Client: The target is a Streptomyces peptidoglycan-binding domain-containing protein: MITRKRLALATATVALGSGLALGPAAGAFATAPQAAPARAAAEYSCANELYSGTAITKAGSPKKQVAEVQCLLKLFHGYSSLKADGLYGNKTHKAVYSFQKKKFPNKPSEWDGIVGKKTWAKLRAW

The starting binder is a nanobody, numbered sequentially: QVKLQQSGGGLVQPGGSLRLSCAASESIPTNYLMGWYRQAPGNQRELVATINKKGFKYYADSVKGRFTISRDNAKNTVYLQMNNLEPGDTAVYYCNLIVLYETGRREHYWGQGTQVTVSS

In silico complex, binder last:
């Protein structure tokens, strides 16, 4: 009986490989190249600005543009559990919506969960 | 130019406590974050905790529940109370001030650093 190592794989192939040369043997697990470690959503560093413009920012916007919104909310506006991962998902939408309700309390038309010029200005103000 | 003067730090056993202080040479009239980064040998400098001008606080996940940042506005000073220290907290701790401009640009000011060592 031949014991074979199972490698976690993705891909891509097949890196694991590593492992290549298993001798001629019957009945064994194939080992693919070792997959890169599972990536939790990486966060951008918020230490420096990731984006300096005022373009409309929403689902599907460029990652650094989204991450800048997230950084400003997280560090400067109290949304400390928000991750600056550059992905405009439900958590980011809800945080922007909540922020807009706070900053535009008498203007419900501004509470759309989408970052436009007025919301950018509030994010960069104190 | 703003100067940051740090104090505190030192050697402590695991489970012990330390308090770091950082005084700014002048009040900052605009939006800012003040707090600490830390750097262990061979690692990149990492954010630990911040407090903004309005008092909103941020903590890295690795220190939540153990560290508390606070501010005394009259003295332009922030404090980091570090409880239940672990060997993984060993690093040079740098006070940091980030000034936020309306363009989103950040300007950084750094203290001189203080060593914190957690060891039996």
């Amino acid at each position: 009986m031949i014991t074979r190592k199972r490698l976690a794989l993705a891909t891509a192939t097949v890196a694991l490989g590593s492992g290549l040369a298993l001798g001629p043997a019957a009945g064994a697990f194939a080992t693919a190249p070792q997959a890169a470690p599972a990536r939790a959503a990486a966060e951008y560093s918020c230490a420096n600005e990731l984006y300096s413009g005022t373009a409309i920012t929403k689902a599907g916007s460029p990652k650094k543009q989204v991450a800048e919104v997230q950084c400003l909310l997280k560090l400067f506006h109290g949304y400390s559990s928000l991750k600056a991962d550059g992905l405009y998902g439900n958590k980011t939408h809800k945080a922007v919506y909540s922020f807009q309700k706070k900053k535009f309390p008498n203007k419900p038309s501004e509470w759309d969960g989408i970052v436009g010029k007025k919301t950018w200005a509030k994010l960069r103000a104190w | 130019q703003v100067k940051l003067q740090q104090s505190g730090g030192g050697l402590v056993q695991p489970g012990g406590s330390l308090r770091l202080s950082c005084a700014a040479s002048e009040s900052i009239p605009t939006n800012y974050l003040m707090g600490w980064y830390r750097q262990a040998p061979g690692n990149q400098r990492e954010l630990v905790a911040t407090i903004n001008k309005k008092g909103f606080k941020y903590y890295a996940d690795s220190v939540k529940g153990r560290f508390t940042i606070s501010r005394d506005n009259a003295k332009n000073t922030v404090y980091l109370q570090m409880n239940n220290l672990e060997p993984g907290d060993t690093a040079v701790y740098y006070c940091n001030l980030i000034v936020l401009y309306e363009t989103g640009r950040r300007e950084h000011y750094w203290g001189q650093g203080t060593q914190v060592t957690v060891s039996s």

Where do they meet?

Consultant: At the target's helical residues E68, L72, K74, L75, F76 and R124, and at loops including C46 to E49, H77 to S80, A125 and W126. All structures and binding effects here are predictions and may be mistaken. Each trial makes substitutions in the reference, the best nanobody so far.

Client: In CDR1, L33 rests against target L75 and F76. What does L33→Y do?

Consultant: It is predicted to weaken binding greatly, and no reliable pose emerges. Tyrosine may be too bulky for this hydrophobic spot.

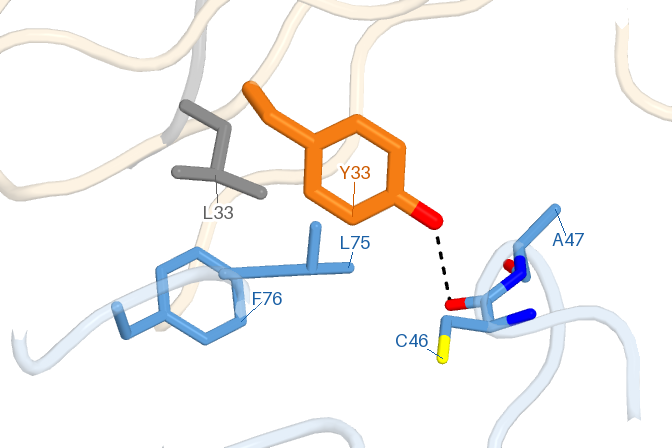
L33→Y near target L75 and F76, with the old side chain gray, the new one orange and target residues blue. These views use one predicted model apiece and draw its polar contacts as dashes; the text goes by what most predictions agree on, which may be fewer bonds.

Client: And L33→I/T50→S? T50, in CDR2, only grazes target L75.

Consultant: That is a much poorer predicted binder, again without a dependable pose. Leucine's exact shape may matter, though T50→S could contribute.

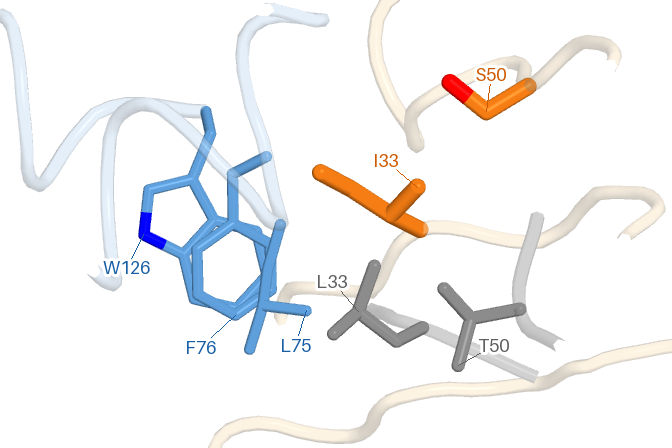
L33→I/T50→S near target L75, F76 and W126.

Client: What about K57→T, where the lysine just brushes target S80?

Consultant: Predicted binding is essentially unchanged, so the reference stands. Threonine is equally peripheral.

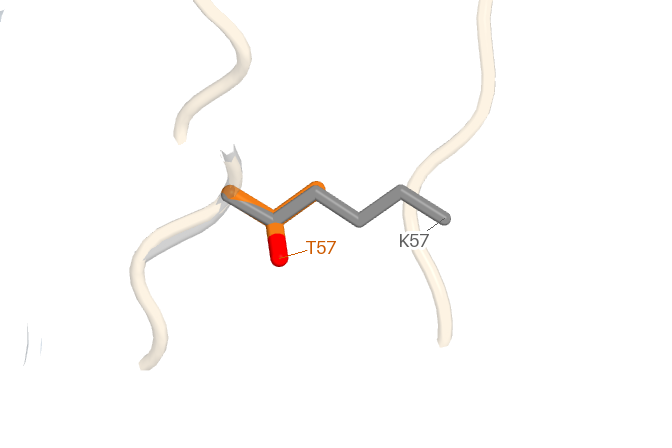
K57→T, with no target residue close enough to draw.

Client: F56→Y/Y58→N? In CDR2, F56 lies against target H77 and G78, and Y58 against K74, L75 and S80.

Consultant: The pair is predicted to destabilize the complex. Y56 keeps both partners, but N58 loses S80, and binder R106 leaves target A47. Reduced packing may be responsible, but neither substitution can be singled out.

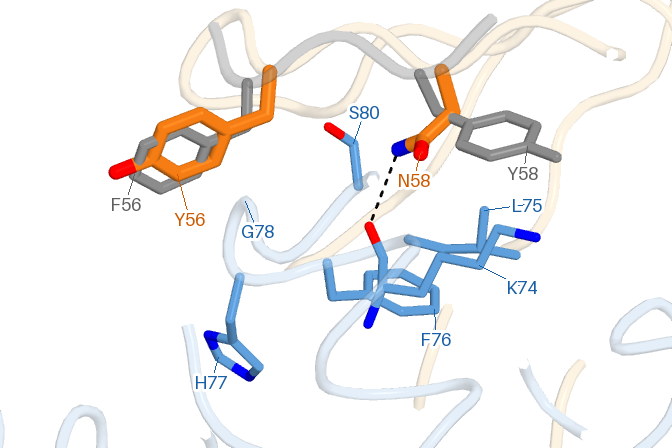
F56→Y/Y58→N beside target K74 to G78 and S80.

Client: N31→V/G104→Y/R105→M? N31 hydrogen-bonds to the target's A125 backbone and touches W126. In CDR3, G104 skims target E49, E68 and R124, and R105 skims E49.

Consultant: By the model, this is far less likely to bind, and its placement is uncertain. Valine cannot make a side-chain hydrogen bond, and tyrosine could crowd the loop.

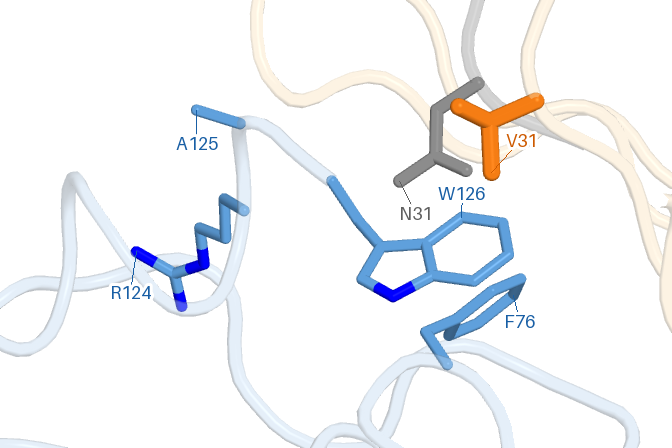
N31→V near target F76, R124, A125 and W126.

Client: Y32→F/L100→F/Y101→W? L100 nestles against target L72, F76 and R124, while Y32 grazes F76 and Y101 grazes R124.

Consultant: Predicted binding weakens sharply, with no trustworthy pose. The larger side chains may not fit, but their effects are inseparable.

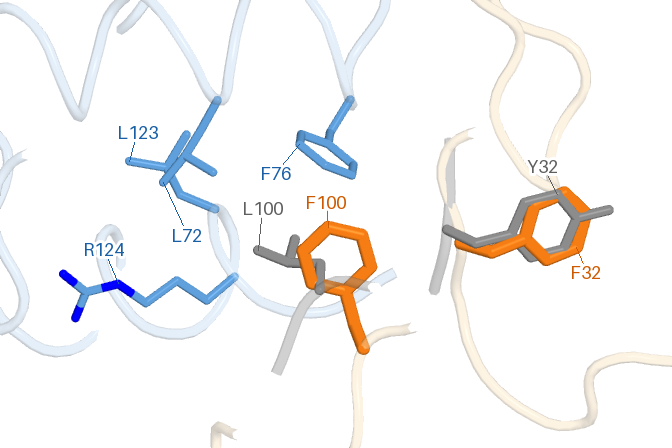
L100→F and Y32→F overlaid on the reference pose, near target L72, F76, L123 and R124.

Client: And L100→D/Y101→W, at two of those same contacts?

Consultant: It is predicted to destabilize the complex severely. The nanobody sits differently, and neither new residue holds a steady contact. Burying a charge against target L72 and F76 would probably be costly.

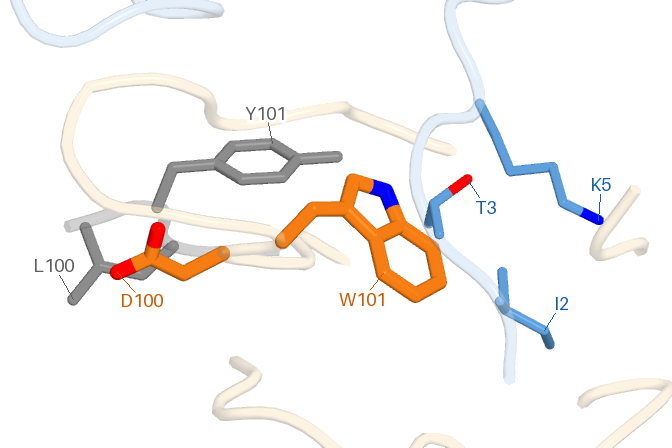
L100→D/Y101→W, with the reference overlaid on the new pose near target I2, T3 and K5.

Client: K54→E? This CDR2 lysine touches target W126 and lies close to target K103.

Consultant: This is predicted to strengthen binding and becomes the reference. E54 only brushes those residues, and binder F56 loses target H77, so the benefit probably comes from removing repulsion between two positive charges.

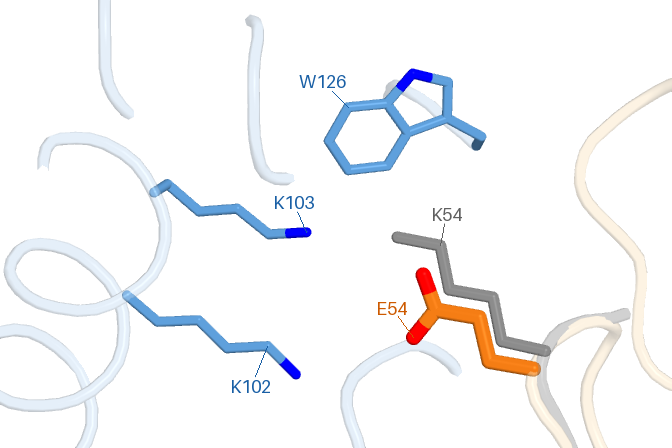
K54→E near target K102, K103 and W126.

Client: F56→Y/I98→M? F56 now rests on target G78, and I98, in CDR3, scarcely reaches A47 and F76.

Consultant: It is a better predicted binder, and both substitutions carry forward. Y56 contacts target H77 and G78, flexible M98 settles against A47 and F76, and binder N31 also reaches F76. Fuller packing is the likely reason, though the credit cannot be divided.

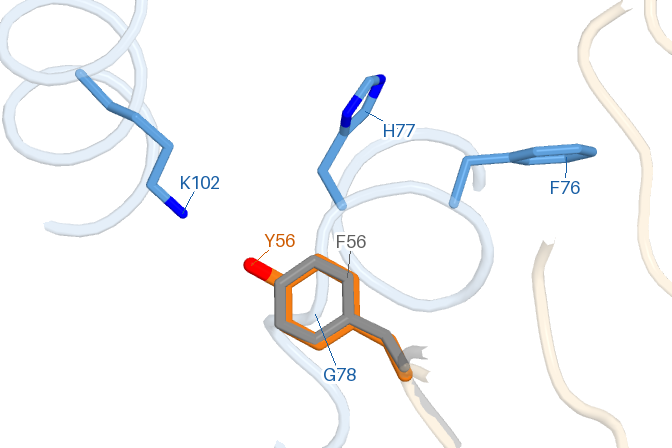
F56→Y near target F76, H77, G78 and K102.

Client: T30→R/L33→P? T30 is at the fringe of target W126, and L33 still covers L75 and F76.

Consultant: The model makes this much less likely to bind. R30 stays peripheral, and P33 keeps only F76. Despite new packing elsewhere, binder N31 and N52 lose their hydrogen bonds to the target's A125 and F76 backbones. Proline may distort the loop.

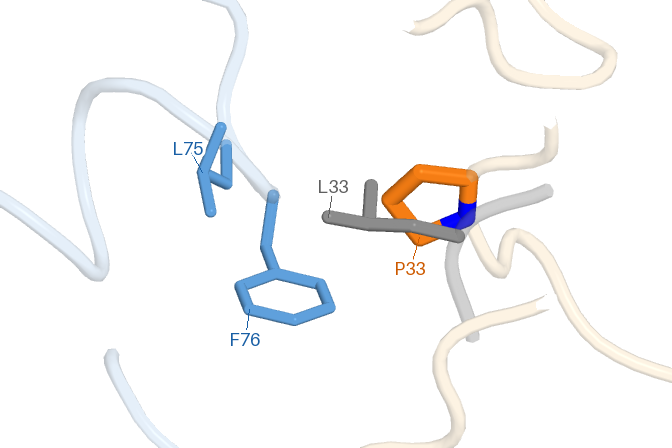
L33→P beside target L75 and F76.

Client: K53→P/E102→D/G104→I? K53 leans on target W126, E102 grazes R124, and G104 skims E49, E68 and R124.

Consultant: Together they are predicted to weaken binding considerably. I104 meets target S52 and R124, but P53 and D102 make no lasting contact, and binder N31 loses F76 and A125. The gains around CDR3 apparently cannot offset the losses.

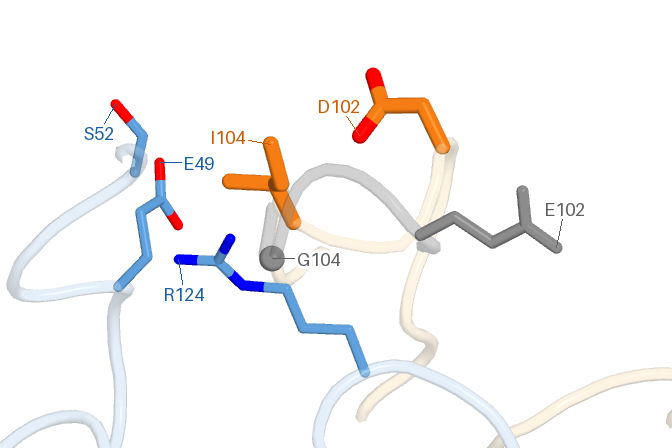
G104→I and E102→D near target E49, S52 and R124.

Client: L33→N/Y56→F/L100→Y? The two leucines share target F76, and Y56 covers H77 and G78.

Consultant: A far poorer predicted binder results, with no credible pose. Making one leucine polar and enlarging the other probably disrupts the hydrophobic center.

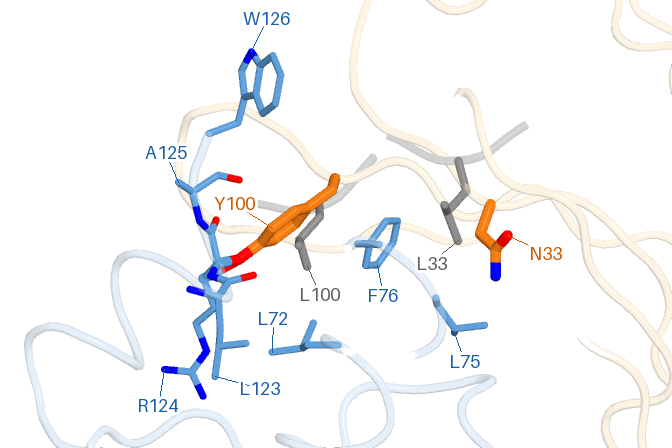
L100→Y and L33→N near target L72, L75, F76 and L123 to W126.

Client: L100→Q/H108→F? L100 sits on target L72, F76 and R124, while H108 touches A47 and hydrogen-bonds to its backbone.

Consultant: The complex is predicted to be greatly destabilized. Q100 hydrogen-bonds to the target's L123 and R124 backbones but leaves L72. F108 packs against A47 and N48 without the hydrogen bond, and binder R106 loses its bond to target C46. New polar contacts, including some from binder Y37, seem not to replace the originals.

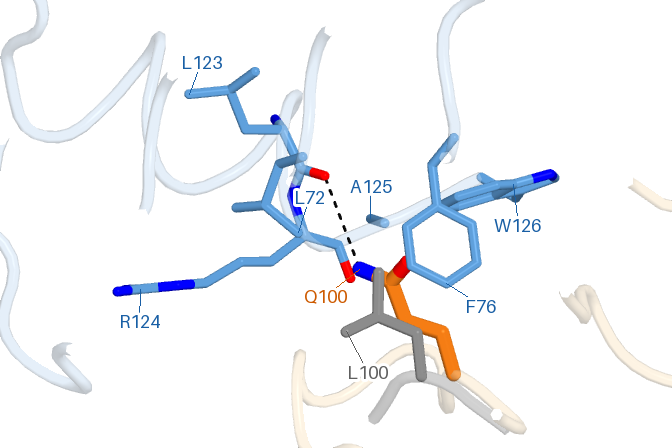
L100→Q near target L72, F76 and L123 to W126.

Client: Y32→R/E102→N/G104→R? All three touch lightly: Y32 at target F76, the others around R124.

Consultant: This is far less likely to bind, by the model. R32 merely brushes target W126, N102 has no steady partner, and R104 presses against target R124, where like charges probably repel.

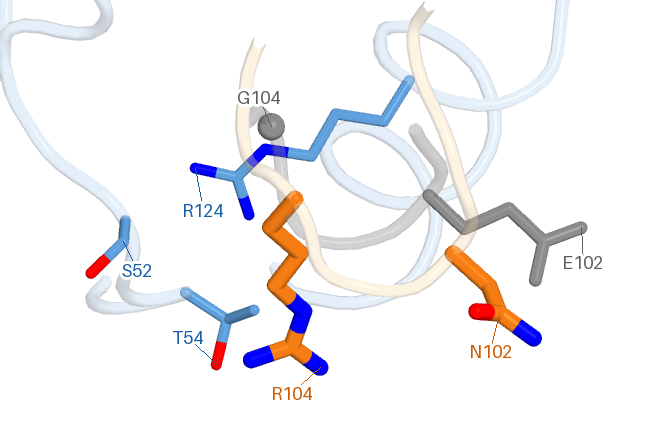
G104→R and E102→N near target S52, T54 and R124.

Client: N52→S/Y58→N/E102→G? N52 hydrogen-bonds to the target's F76 backbone, Y58 lies along K74, L75 and S80, and E102 grazes R124.

Consultant: The combination is predicted to stabilize the complex and becomes the reference. Binder S52 gives up that bond, and G102 stays marginal, but N58 keeps all three partners and hydrogen-bonds to the K74 backbone. Binder N31 trades its A125 bond for one to W126, E54 also bonds to W126, and Y56 gains F76. The smaller residues may let the loops reseat. Y58→N also appeared in a poorer predicted binder, so context seems to matter.

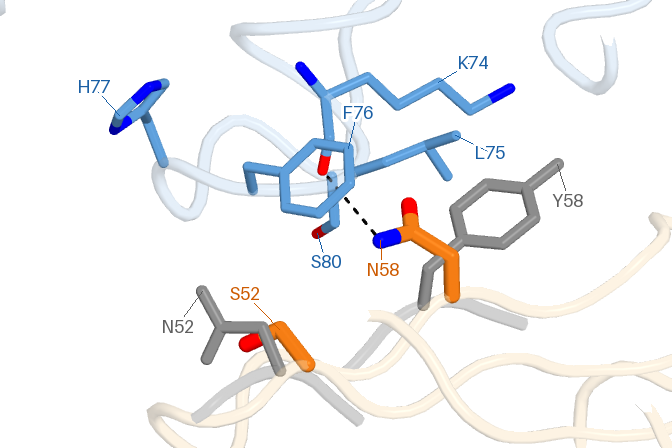
Y58→N and N52→S beside target K74 to H77 and S80.

Client: Y56→P? The tyrosine now spans target F76, H77 and G78.

Consultant: That alone is predicted to weaken binding substantially. P56 reaches only G78, binder N31 and L100 lose their hydrogen bond and packing with W126, respectively, and binder D61 loses a salt bridge to target K83. Proline probably covers too little and may bend CDR2.

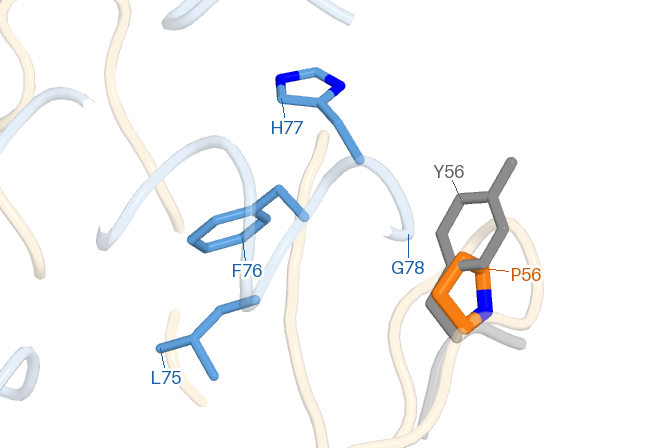
Y56→P beside target L75 to G78.

Client: L33→V/T103→A/R105→H? L33 contacts target L75 and F76, T103 skims E49, S52 and R124, and R105 brushes E49.

Consultant: It is a much poorer predicted binder. V33 keeps both partners, A103 makes a backbone hydrogen bond to R124, and H105 bonds to E49. However, the pose shifts, and the N31 and E54 bonds and L100 packing at target W126 disappear, which may explain the loss.

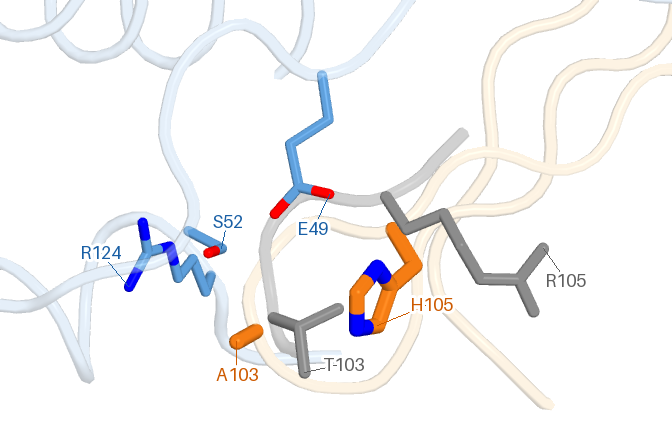
T103→A and R105→H, with the reference overlaid on the new pose near target E49, S52 and R124.

Client: Which design is best overall?

Consultant: The one carrying N52→S/K54→E/F56→Y/Y58→N/I98→M/E102→G, a far better predicted binder than the start, with a confidently modelled interface: QVKLQQSGGGLVQPGGSLRLSCAASESIPTNYLMGWYRQAPGNQRELVATISKEGYKNYADSVKGRFTISRDNAKNTVYLQMNNLEPGDTAVYYCNLMVLYGTGRREHYWGQGTQVTVSS

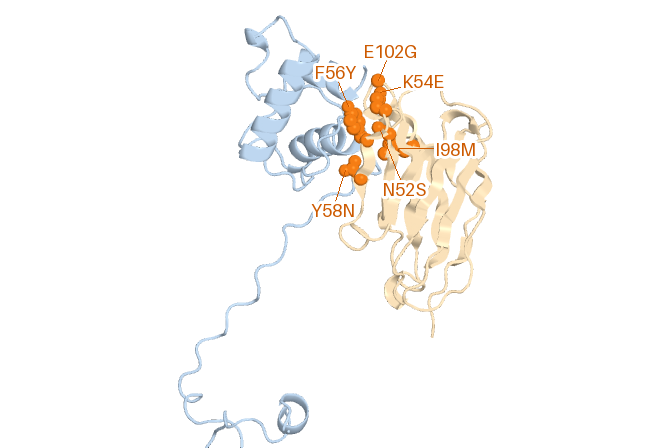
The final complex, with the target pale blue, the binder pale orange and substituted side chains as orange spheres.

Client: What does this target want from a binder?

Consultant: The predictions favor hydrophobic cover of target L72, L75 and F76 by leucines at binder 33 and 100, supported by M98, with an aromatic at 56 spanning F76 to G78. Around that center they favor polar partners: N31 and E54 bonding to target W126, N58 to the K74 backbone, and D61 pairing with K83. R106 and H108 hold the target's C46 and A47 backbones, and R106 pairs with E68.

They disfavor positive charge near target K103 and probably R124, and proline at binder 56. Every variant replacing either leucine is predicted to bind much more weakly, as is every one enlarging G104, although only L33→Y isolates such a change.